# Fitting a helical minibinder to a stress-response A/B barrel protein

A patch of greasy β-strands bordered by loops sets a binder two chemical tasks: covering the nonpolar side chains closely, and accommodating the backbone groups and charges around them. The target here, a stress-response A/B barrel domain-containing protein from Helotiales, presents such a site. The sequence used may be a single domain of the protein.

Target sequence: MAPILHIALYTFKSSLTATEIKESTKNMLLLKERCIHPETGKPYILSMVAGPNLVPDSPYAGGYTHALMMMFGSKADWLYYTKEDPAHTEFMRENKDWEGGCVIDIGGDEE

Starting binder, 79 residues: SSAAPPNRYVLAMVIELITTSGGKLSPARMERRMTPAMVEAFIARHGLSEEDQATARRDFVVGKQMIRQLREAYDERRR

The predicted pose of the binder on its target:
């Protein structure tokens, strides 16, 4: 079983207040508790970090003000997260707060 | 403000690492890119205070350990 590091780089819509951004980030972090694998009945996201880029004005930041990183223990768990998990599906439906973003899965494209 | 929260700079460093990569990242390539020179360049580029420098160096160690674990898991799958 090879783990996958799932990374999203993003910005929030300019209409969001600082309070709304904090709440959005809090809801992202709840995924670690809410994403439960139906076969084991247990959380399957091994670790998760999300929050602001503390140097957003960097010319190397690509305009991204925020990021999240989460670790999955297997490709199977990552696939379940992306395609099946109702907590993730609800998060995606509810979280229309991003202006733009980029997703990178390190380990996901390797055999 | 005696100490910055853990992981304050890990996301900033990861963003710059990804945005400056010209190609596909693997666990091994990411671990190789995470060098002490990279963190010192980050510190210098952003003019961090002494307190923030210590935080960035601490965050680098934590982030590199995470990526090393990823690379090691892939090496264990090698057959």
């Amino acid at each position: 079983m090879a783990p996958i590091l799932h990374i999203a780089l993003y910005t929030f819509k300019s209409s969001l207040t600082a309070t709304e951004i904090k709440e959005s980030t809090k809801n992202m972090l709840l995924l670690k508790e809410r994403c439960i694998h139906p076969e084991t009945g247990k959380p399957y996201i091994l670790s998760m970090v999300a929050g602001p880029n503390l140097v957003p004005d960097s010319p190397y930041a690509g305009g991204y003000t925020h990021a999240l990183m989460m670790m999955f223990g297997s490709k199977a768990d990552w696939l379940y997260y992306t395609k099946e998990d109702p907590a993730h599906t609800e998060f995606m439906r509810e979280n229309k707060d991003w202006e733009g973003g980029c997703v990178i899965d390190i380990g996901g494209d390797e055999e | 403000s005696s100490a910055a929260p853990p992981n304050r700079y890990v996301l900033a460093m990861v963003i710059e690492l990804i945005t400056t990569s010209g190609g596909k990242l693997s666990p091994a390539r990411m671990e190789r890119r995470m060098t002490p020179a990279m963190v010192e360049a980050f510190i210098a580029r952003h003019g961090l205070s002494e307190e923030d420098q210590a935080t960035a160096r601490r965050d680098f160690v934590v982030g590199k350990q995470m990526i090393r674990q990823l690379r090691e898991a892939y090496d264990e799958r090698r057959r």

All structures and outcomes are computed, and none has been tested at the bench.

At the start, binder helix 1 lies across target strand residues including Ile7, Val49, Ala67 and Met69, and reaches the loop carrying Leu54 and Tyr60. Helix 3 also meets that loop. Helix 2 covers the target's Ile106, and helix 4 sits by both ends of the target chain. Mutations always refer to the binder, and each design is compared with its parent, the best design up to that point.

## E16R + I18V

Both positions lie in helix 1. Glu16 hydrogen-bonds to the target's Ser58 and rests against its Tyr60, while Ile18 packs on target Ile7, Leu9 and Ile104.

The modelled interaction gets much weaker, and no reliable binding pose emerges. Arginine probably cannot replace glutamate as a hydrogen-bond acceptor, and valine offers the hydrophobic strands less surface. Either change could be responsible.

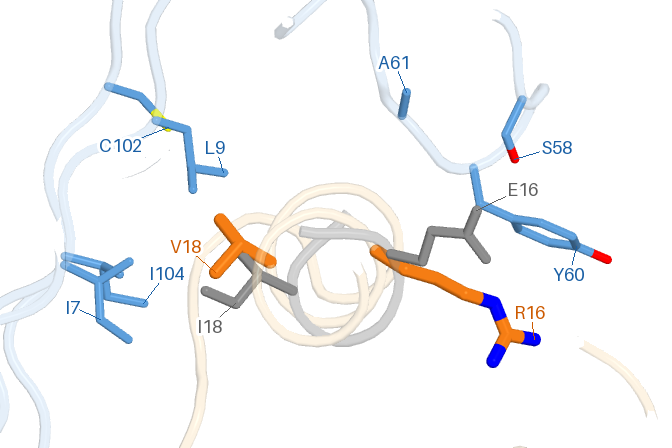
E16R and I18V near target Ile7, Leu9, Ser58, Tyr60 and Ile104, with old side chains in gray, new ones in orange and target residues in blue. The close-ups each come from a single predicted structure, whose polar contacts are dashed; some don't hold up in repeat predictions, and the text doesn't count them.

## A12I + F42I

Ala12 in helix 1 only grazes the target's Asn53, Leu54 and Val55. Phe42 in helix 3 packs on the same Val55.

Predicted binding falls sharply, leaving no trustworthy model of the complex. Isoleucine may be too bulky for the space around position 12, or a poor substitute for the flat ring at 42.

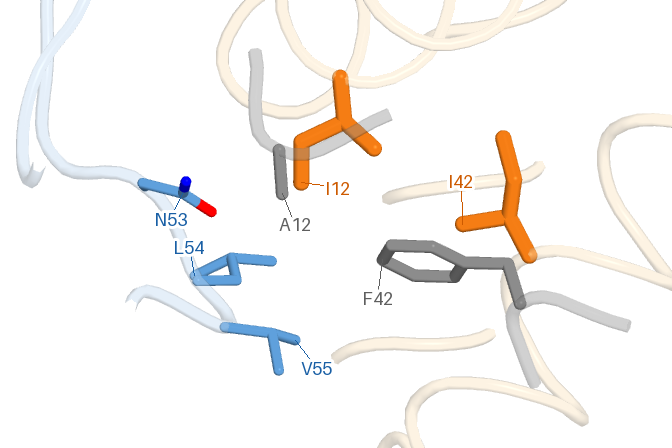
A12I and F42I beside target Asn53, Leu54 and Val55.

## L25G + F42L

Leu25, in the loop after helix 1, covers target Ile106. Phe42 again supplies the ring against target Val55.

This pair also makes the modelled interaction far weaker, with no dependable pose. Glycine removes a hydrophobic side chain and loosens the backbone, and leucine is smaller than phenylalanine, so support may be lost in two places.

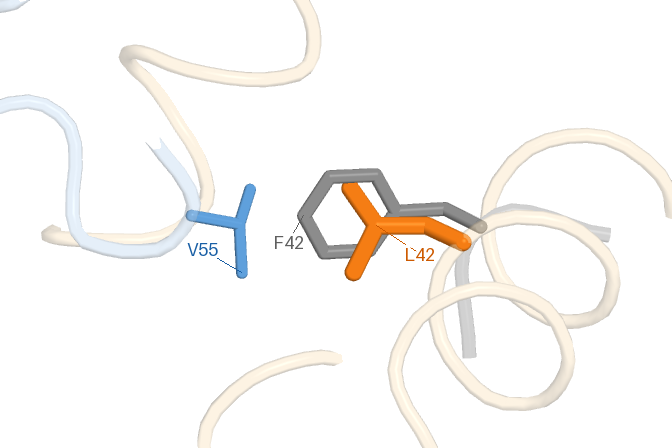
F42L next to target Val55, with the variant laid onto the parent's pose.

## T19F + R45M

Thr19 in helix 1 hydrogen-bonds to the backbone of target Tyr60 and touches target Tyr64. Arg45 in helix 3 lies against that same Tyr60.

The result is a much weaker predicted interaction and an uncertain placement of the binder. Phenylalanine has no hydroxyl to offer and needs much more room, while methionine lacks arginine's charge. This design cannot separate the two effects.

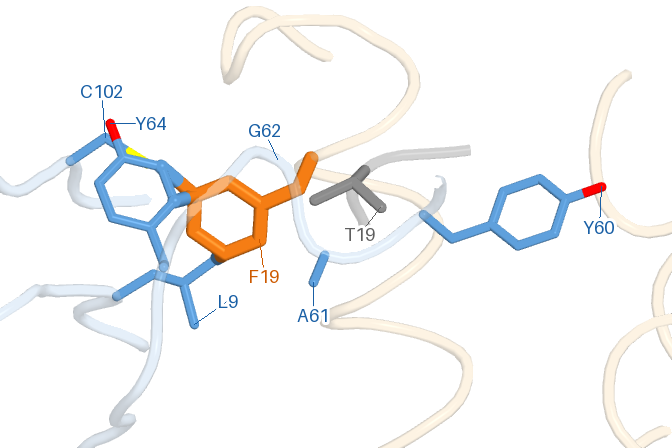
T19F among target Leu9, Tyr60, Ala61, Gly62 and Tyr64.

## Y74N

Tyr74 in helix 4 packs on the target's Ala2, Gly107 and Glu110, and hydrogen-bonds to the Gly107 backbone.

The modelled interaction gets much stronger, and this design becomes the parent. Asn74 hydrogen-bonds to the backbones of target Pro3 and Gly108, linking the two ends of the target chain. A short amide that can both donate and accept hydrogen bonds appears to suit this exposed backbone better than a long aromatic side chain.

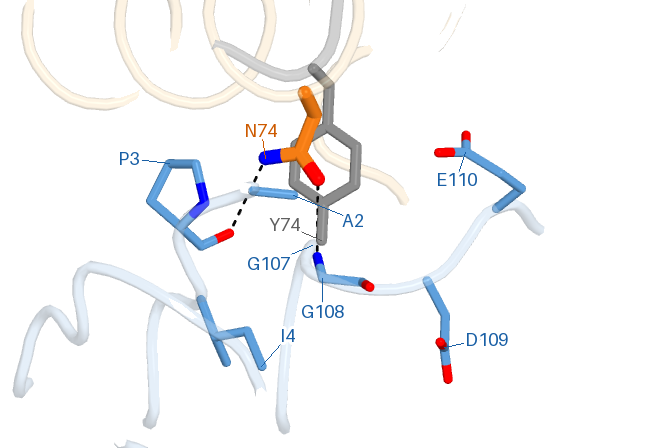
Y74N with target Ala2, Pro3, Gly107, Gly108 and Glu110.

## Y9L + L25G

Tyr9 in helix 1 rests on target Leu54, and the binder's Leu25 on target Ile106.

A large drop in predicted binding follows, and the binder has no well-defined pose. Both mutations shrink a side chain that covers a hydrophobic target residue. L25G has now appeared in two much weaker designs, which makes it suspect, though it has a companion mutation in each.

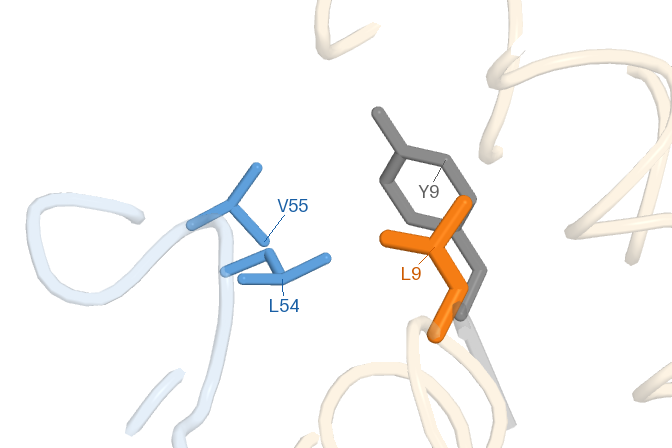
Y9L beside target Leu54 and Val55.

## Y9R + P27N

The Tyr9 ring against target Leu54 changes together with Pro27, which sits in helix 2 and packs on target Ile106 and Gly107.

Here too the computed interaction is far weaker, without a credible pose. Both replacements bring polar groups to largely nonpolar contacts. Losing proline's rigidity may also unsettle helix 2.

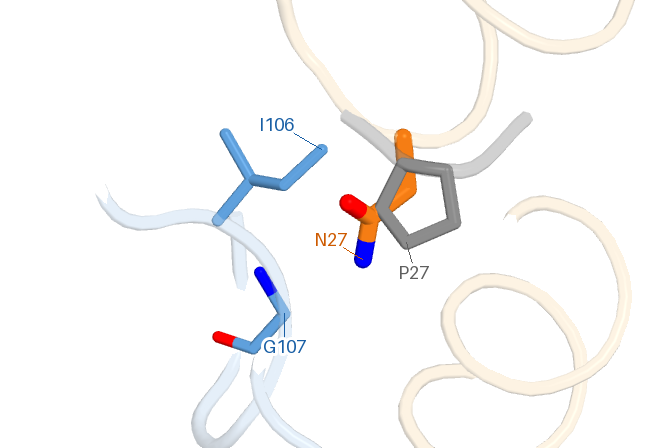
P27N near target Ile106 and Gly107.

## R45M

Arg45, the helix 3 neighbour of target Tyr60, now changes alone.

The modelled interaction gets weaker. Met45 still packs on Tyr60, and the binder's Asn74 gains a contact with target Ala2, so lost packing is not an evident cause. Arginine may offer the aromatic ring a cation–π attraction that methionine cannot. The loss is milder than with T19F + R45M, which hints that T19F carries its own cost, although the parents differ.

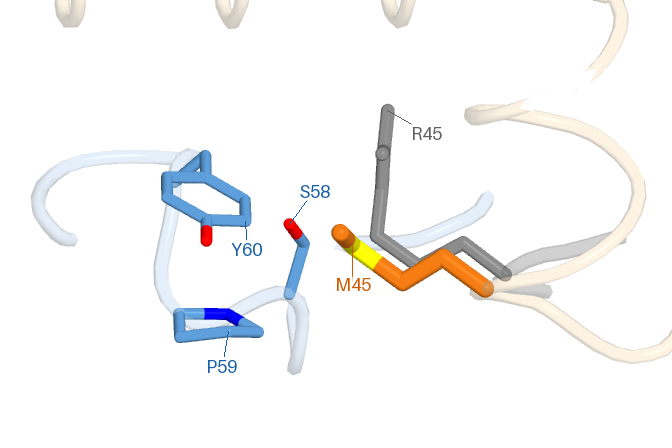
R45M with target Ser58, Pro59 and Tyr60.

## L70F

Leu70 in helix 4 nestles among the target's Pro3, Ile4, Leu5, Met71 and Ile106.

Predicted binding weakens greatly. Phe70 keeps all those neighbours, but other contacts disappear: binder Leu11 leaves target Met69, binder Met66 leaves target Met71, and Asn74 loses its hydrogen bond to target Gly108. The larger ring probably shifts the binder enough to spoil the fit nearby.

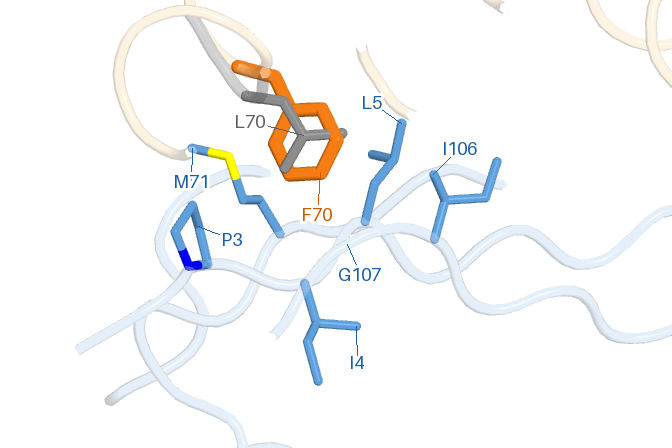
L70F among target Pro3, Ile4, Leu5, Met71 and Ile106.

## S26W + M66I

Ser26, in the loop before helix 2, makes only glancing contact with target Ile106 and Glu111. Met66 in helix 4 packs on target Met69 and Met71.

The design is much weaker in the model. Trp26 packs on target Glu110 and Glu111 and hydrogen-bonds to the latter. Ile66, however, just brushes Met71, and binder Leu70 loses target Ile4. One plausible reading is that new contacts with the acidic tail cannot repay the loss of methionine's reach onto the strands, but the tryptophan could itself be disruptive.

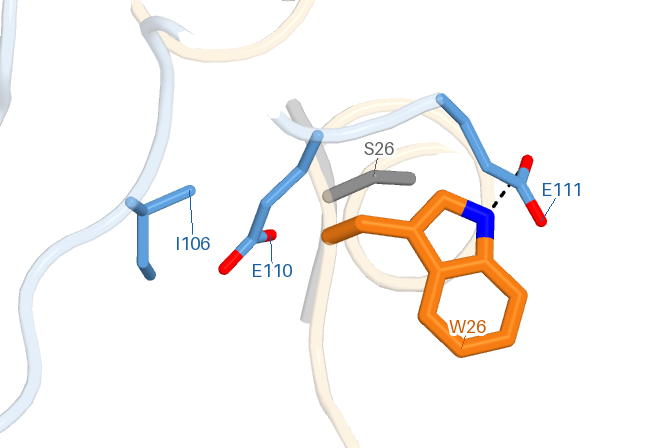
S26W beside target Ile106, Glu110 and Glu111.

## A3L + Y9W

Ala3, near the binder's N-terminus, has no steady contact with the target. Tyr9 packs on target Leu54.

The predicted interaction gets stronger, and both mutations pass into the new parent. Trp9 spans target Leu54 and Val55, while Leu3 only skims target Ser47. The broader ring is the likelier contributor, consistent with the much weaker designs carrying leucine or arginine at 9, but neither mutation is tested alone.

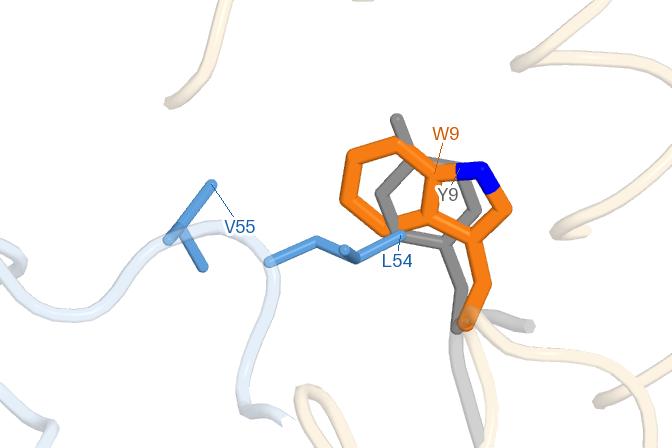
Y9W against target Leu54 and Val55.

## V10M + R77A

Val10 in helix 1 touches target Met69. Arg77 in helix 4 lies against target Met1 and Ala2.

Modelled binding strengthens again, making this the parent. Met10 has no persistent target contact, Ala77 keeps only Ala2, and binder Val14 loses target Ile7. The contacts do not explain the gain. Alanine's preference for helices might help, but the credit cannot be assigned.

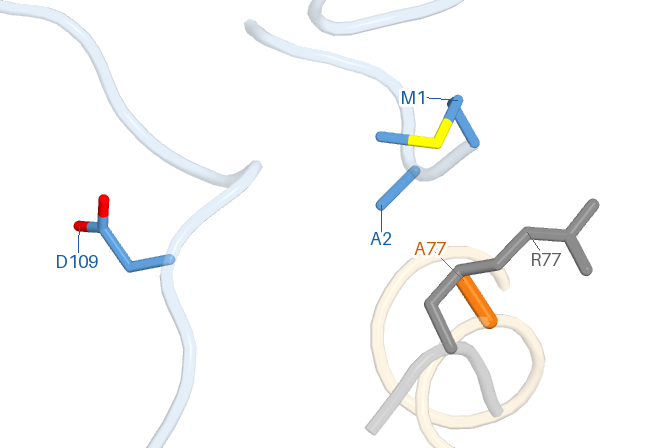
R77A near target Met1, Ala2 and Asp109.

## R8K

Arg8, in the loop just before helix 1, leans on target Leu54.

The modelled interaction is essentially unchanged, so the parent stays. Lys8 makes the same contact, probably because both residues offer leucine a stretch of hydrocarbon chain.

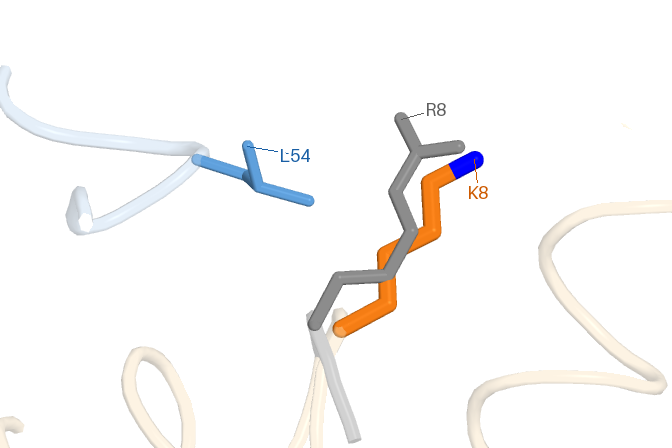
R8K next to target Leu54.

## S26D

In this parent, Ser26 has only a light contact with target Ile106.

Predicted binding holds about level, and the mutation is not kept. Asp26 is just as marginal, while binder Asn7 picks up target Val49. The position seems exposed enough to tolerate a small acidic residue.

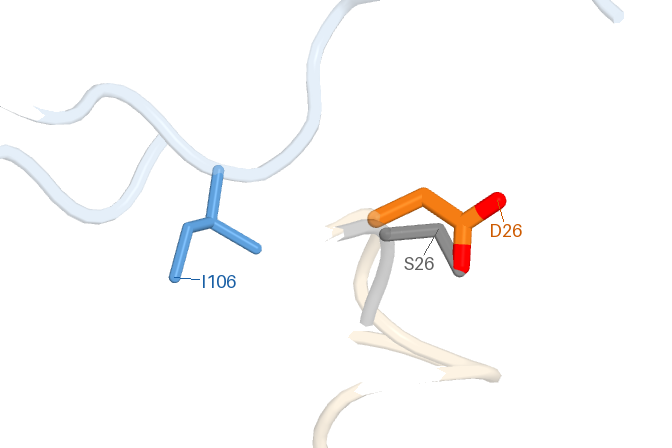
S26D beside target Ile106.

## N74I + R78E

Asn74 hydrogen-bonds to the backbones of target Pro3 and Gly108 and packs on target Ala2 and Gly107. A turn further along helix 4, Arg78 forms a salt bridge with target Glu111.

The modelled interaction gets far weaker. Ile74 retains only Ala2, and Glu78 has no stable target contact. Binder Leu70 loses target Ile4, although Leu11 gains target Val49. Isoleucine's side chain cannot hydrogen-bond, and glutamate is probably repelled by the acidic tail, so both may contribute.

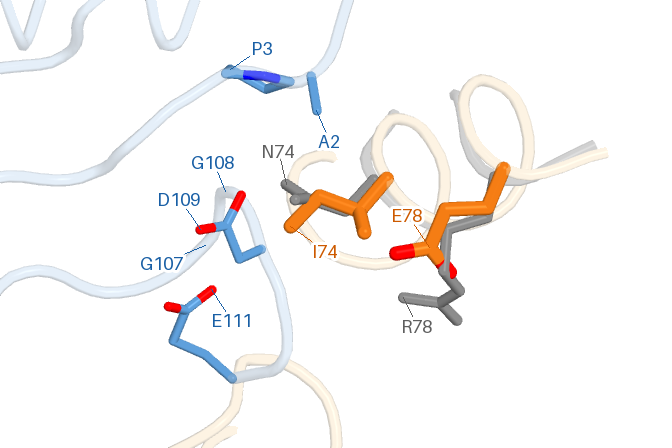
N74I and R78E with target Ala2, Pro3, Gly107, Gly108 and Glu111.

## F42Y

Phe42 packs on target Val55, and this mutation adds a hydroxyl to its ring.

Little changes in the predicted interaction, and the parent is retained. Tyr42 touches Val55 more lightly, and binder Glu16 gains target Ala61. Alongside the much weaker paired designs with isoleucine or leucine here, this suggests, without proving, a preference for an aromatic ring.

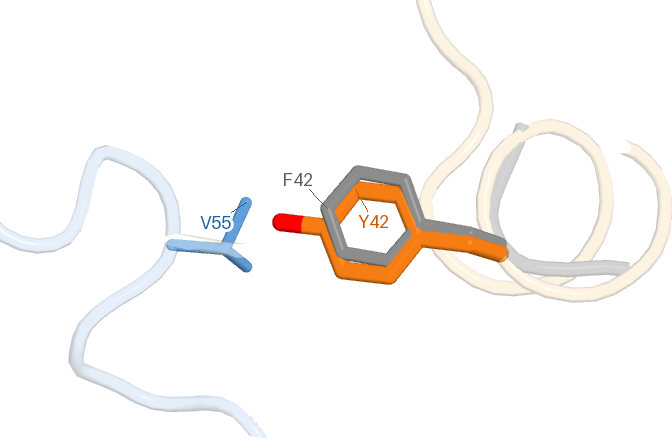
F42Y beside target Val55.

## I15T + P27R

Ile15 in helix 1 packs on target Asn53, Ala61 and Ala67. Pro27 covers target Ile106 and Gly107.

Computed binding becomes much weaker. Thr15 touches target Leu9 and Ala61, and Arg27 keeps only Ile106. Binder Leu25 loses Ile106, and Asn74 loses its hydrogen bond to target Pro3 and its contact with Gly107. New target contacts from binder Arg8, Met10 and Val14 do not compensate. Polar replacements at these two nonpolar positions likely reseat the binder less favorably.

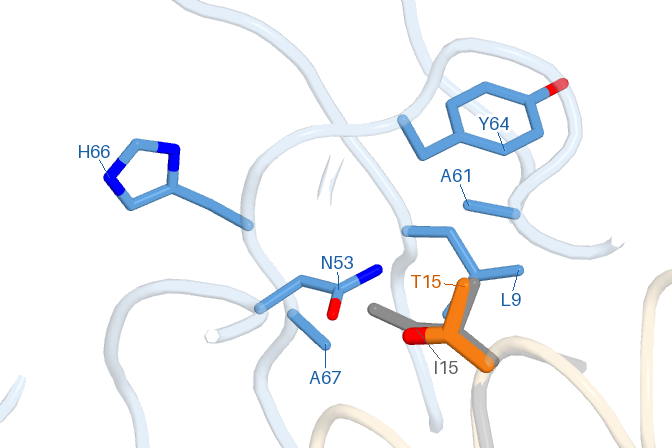
I15T among target Leu9, Asn53, Ala61, Tyr64 and Ala67.

## What this target wants from a binder

The best design comes from the V10M + R77A step and also carries A3L, Y9W and Y74N. Its interface is confidently modelled, and its predicted interaction is much stronger than the starting binder's.

Final binder: SSLAPPNRWMLAMVIELITTSGGKLSPARMERRMTPAMVEAFIARHGLSEEDQATARRDFVVGKQMIRQLREANDEARR

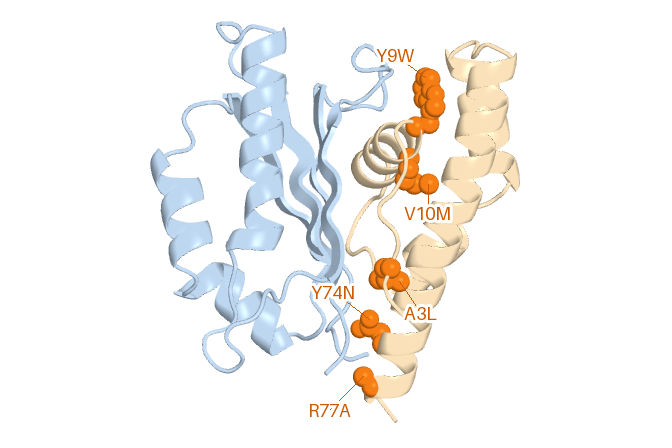
The final complex, with the target in pale blue, the binder in pale orange and side chains that differ from the start as orange spheres.

The predictions favor well-fitted nonpolar side chains over the target's strands. Binder Leu11, Val14, Ile15 and Ile18 provide these from helix 1, and Met66 and Leu70 from helix 4, while Leu25, Pro27 and Met30 cover target Ile106. Size matters as well as hydrophobicity: position 70 prefers leucine to phenylalanine.

At the target's Leu54 and Val55, the models favor aromatic rings, with tryptophan at binder position 9 and phenylalanine or tyrosine at 42. Around target Ser58 and Tyr60, the best design keeps the hydrogen bonds of binder Glu16 and Thr19, and arginine does better than methionine at 45.

Near the target's chain ends, the clearest predicted gain comes from a short amide, binder Asn74, that bonds to exposed backbone. Binder Lys24 and Arg78 complement this with salt bridges to target Asp109 and Glu111. Positions 8 and 26 tolerate modest changes.

The predictions argue against adding bulk in snug positions, shrinking or polarizing the hydrophobic contacts, removing hydrogen-bonding groups, and placing an acid at position 78 opposite the acidic tail. These warnings are firmest for R45M and L70F, which are tested alone. The rest come from paired mutations and are less certain for any one position.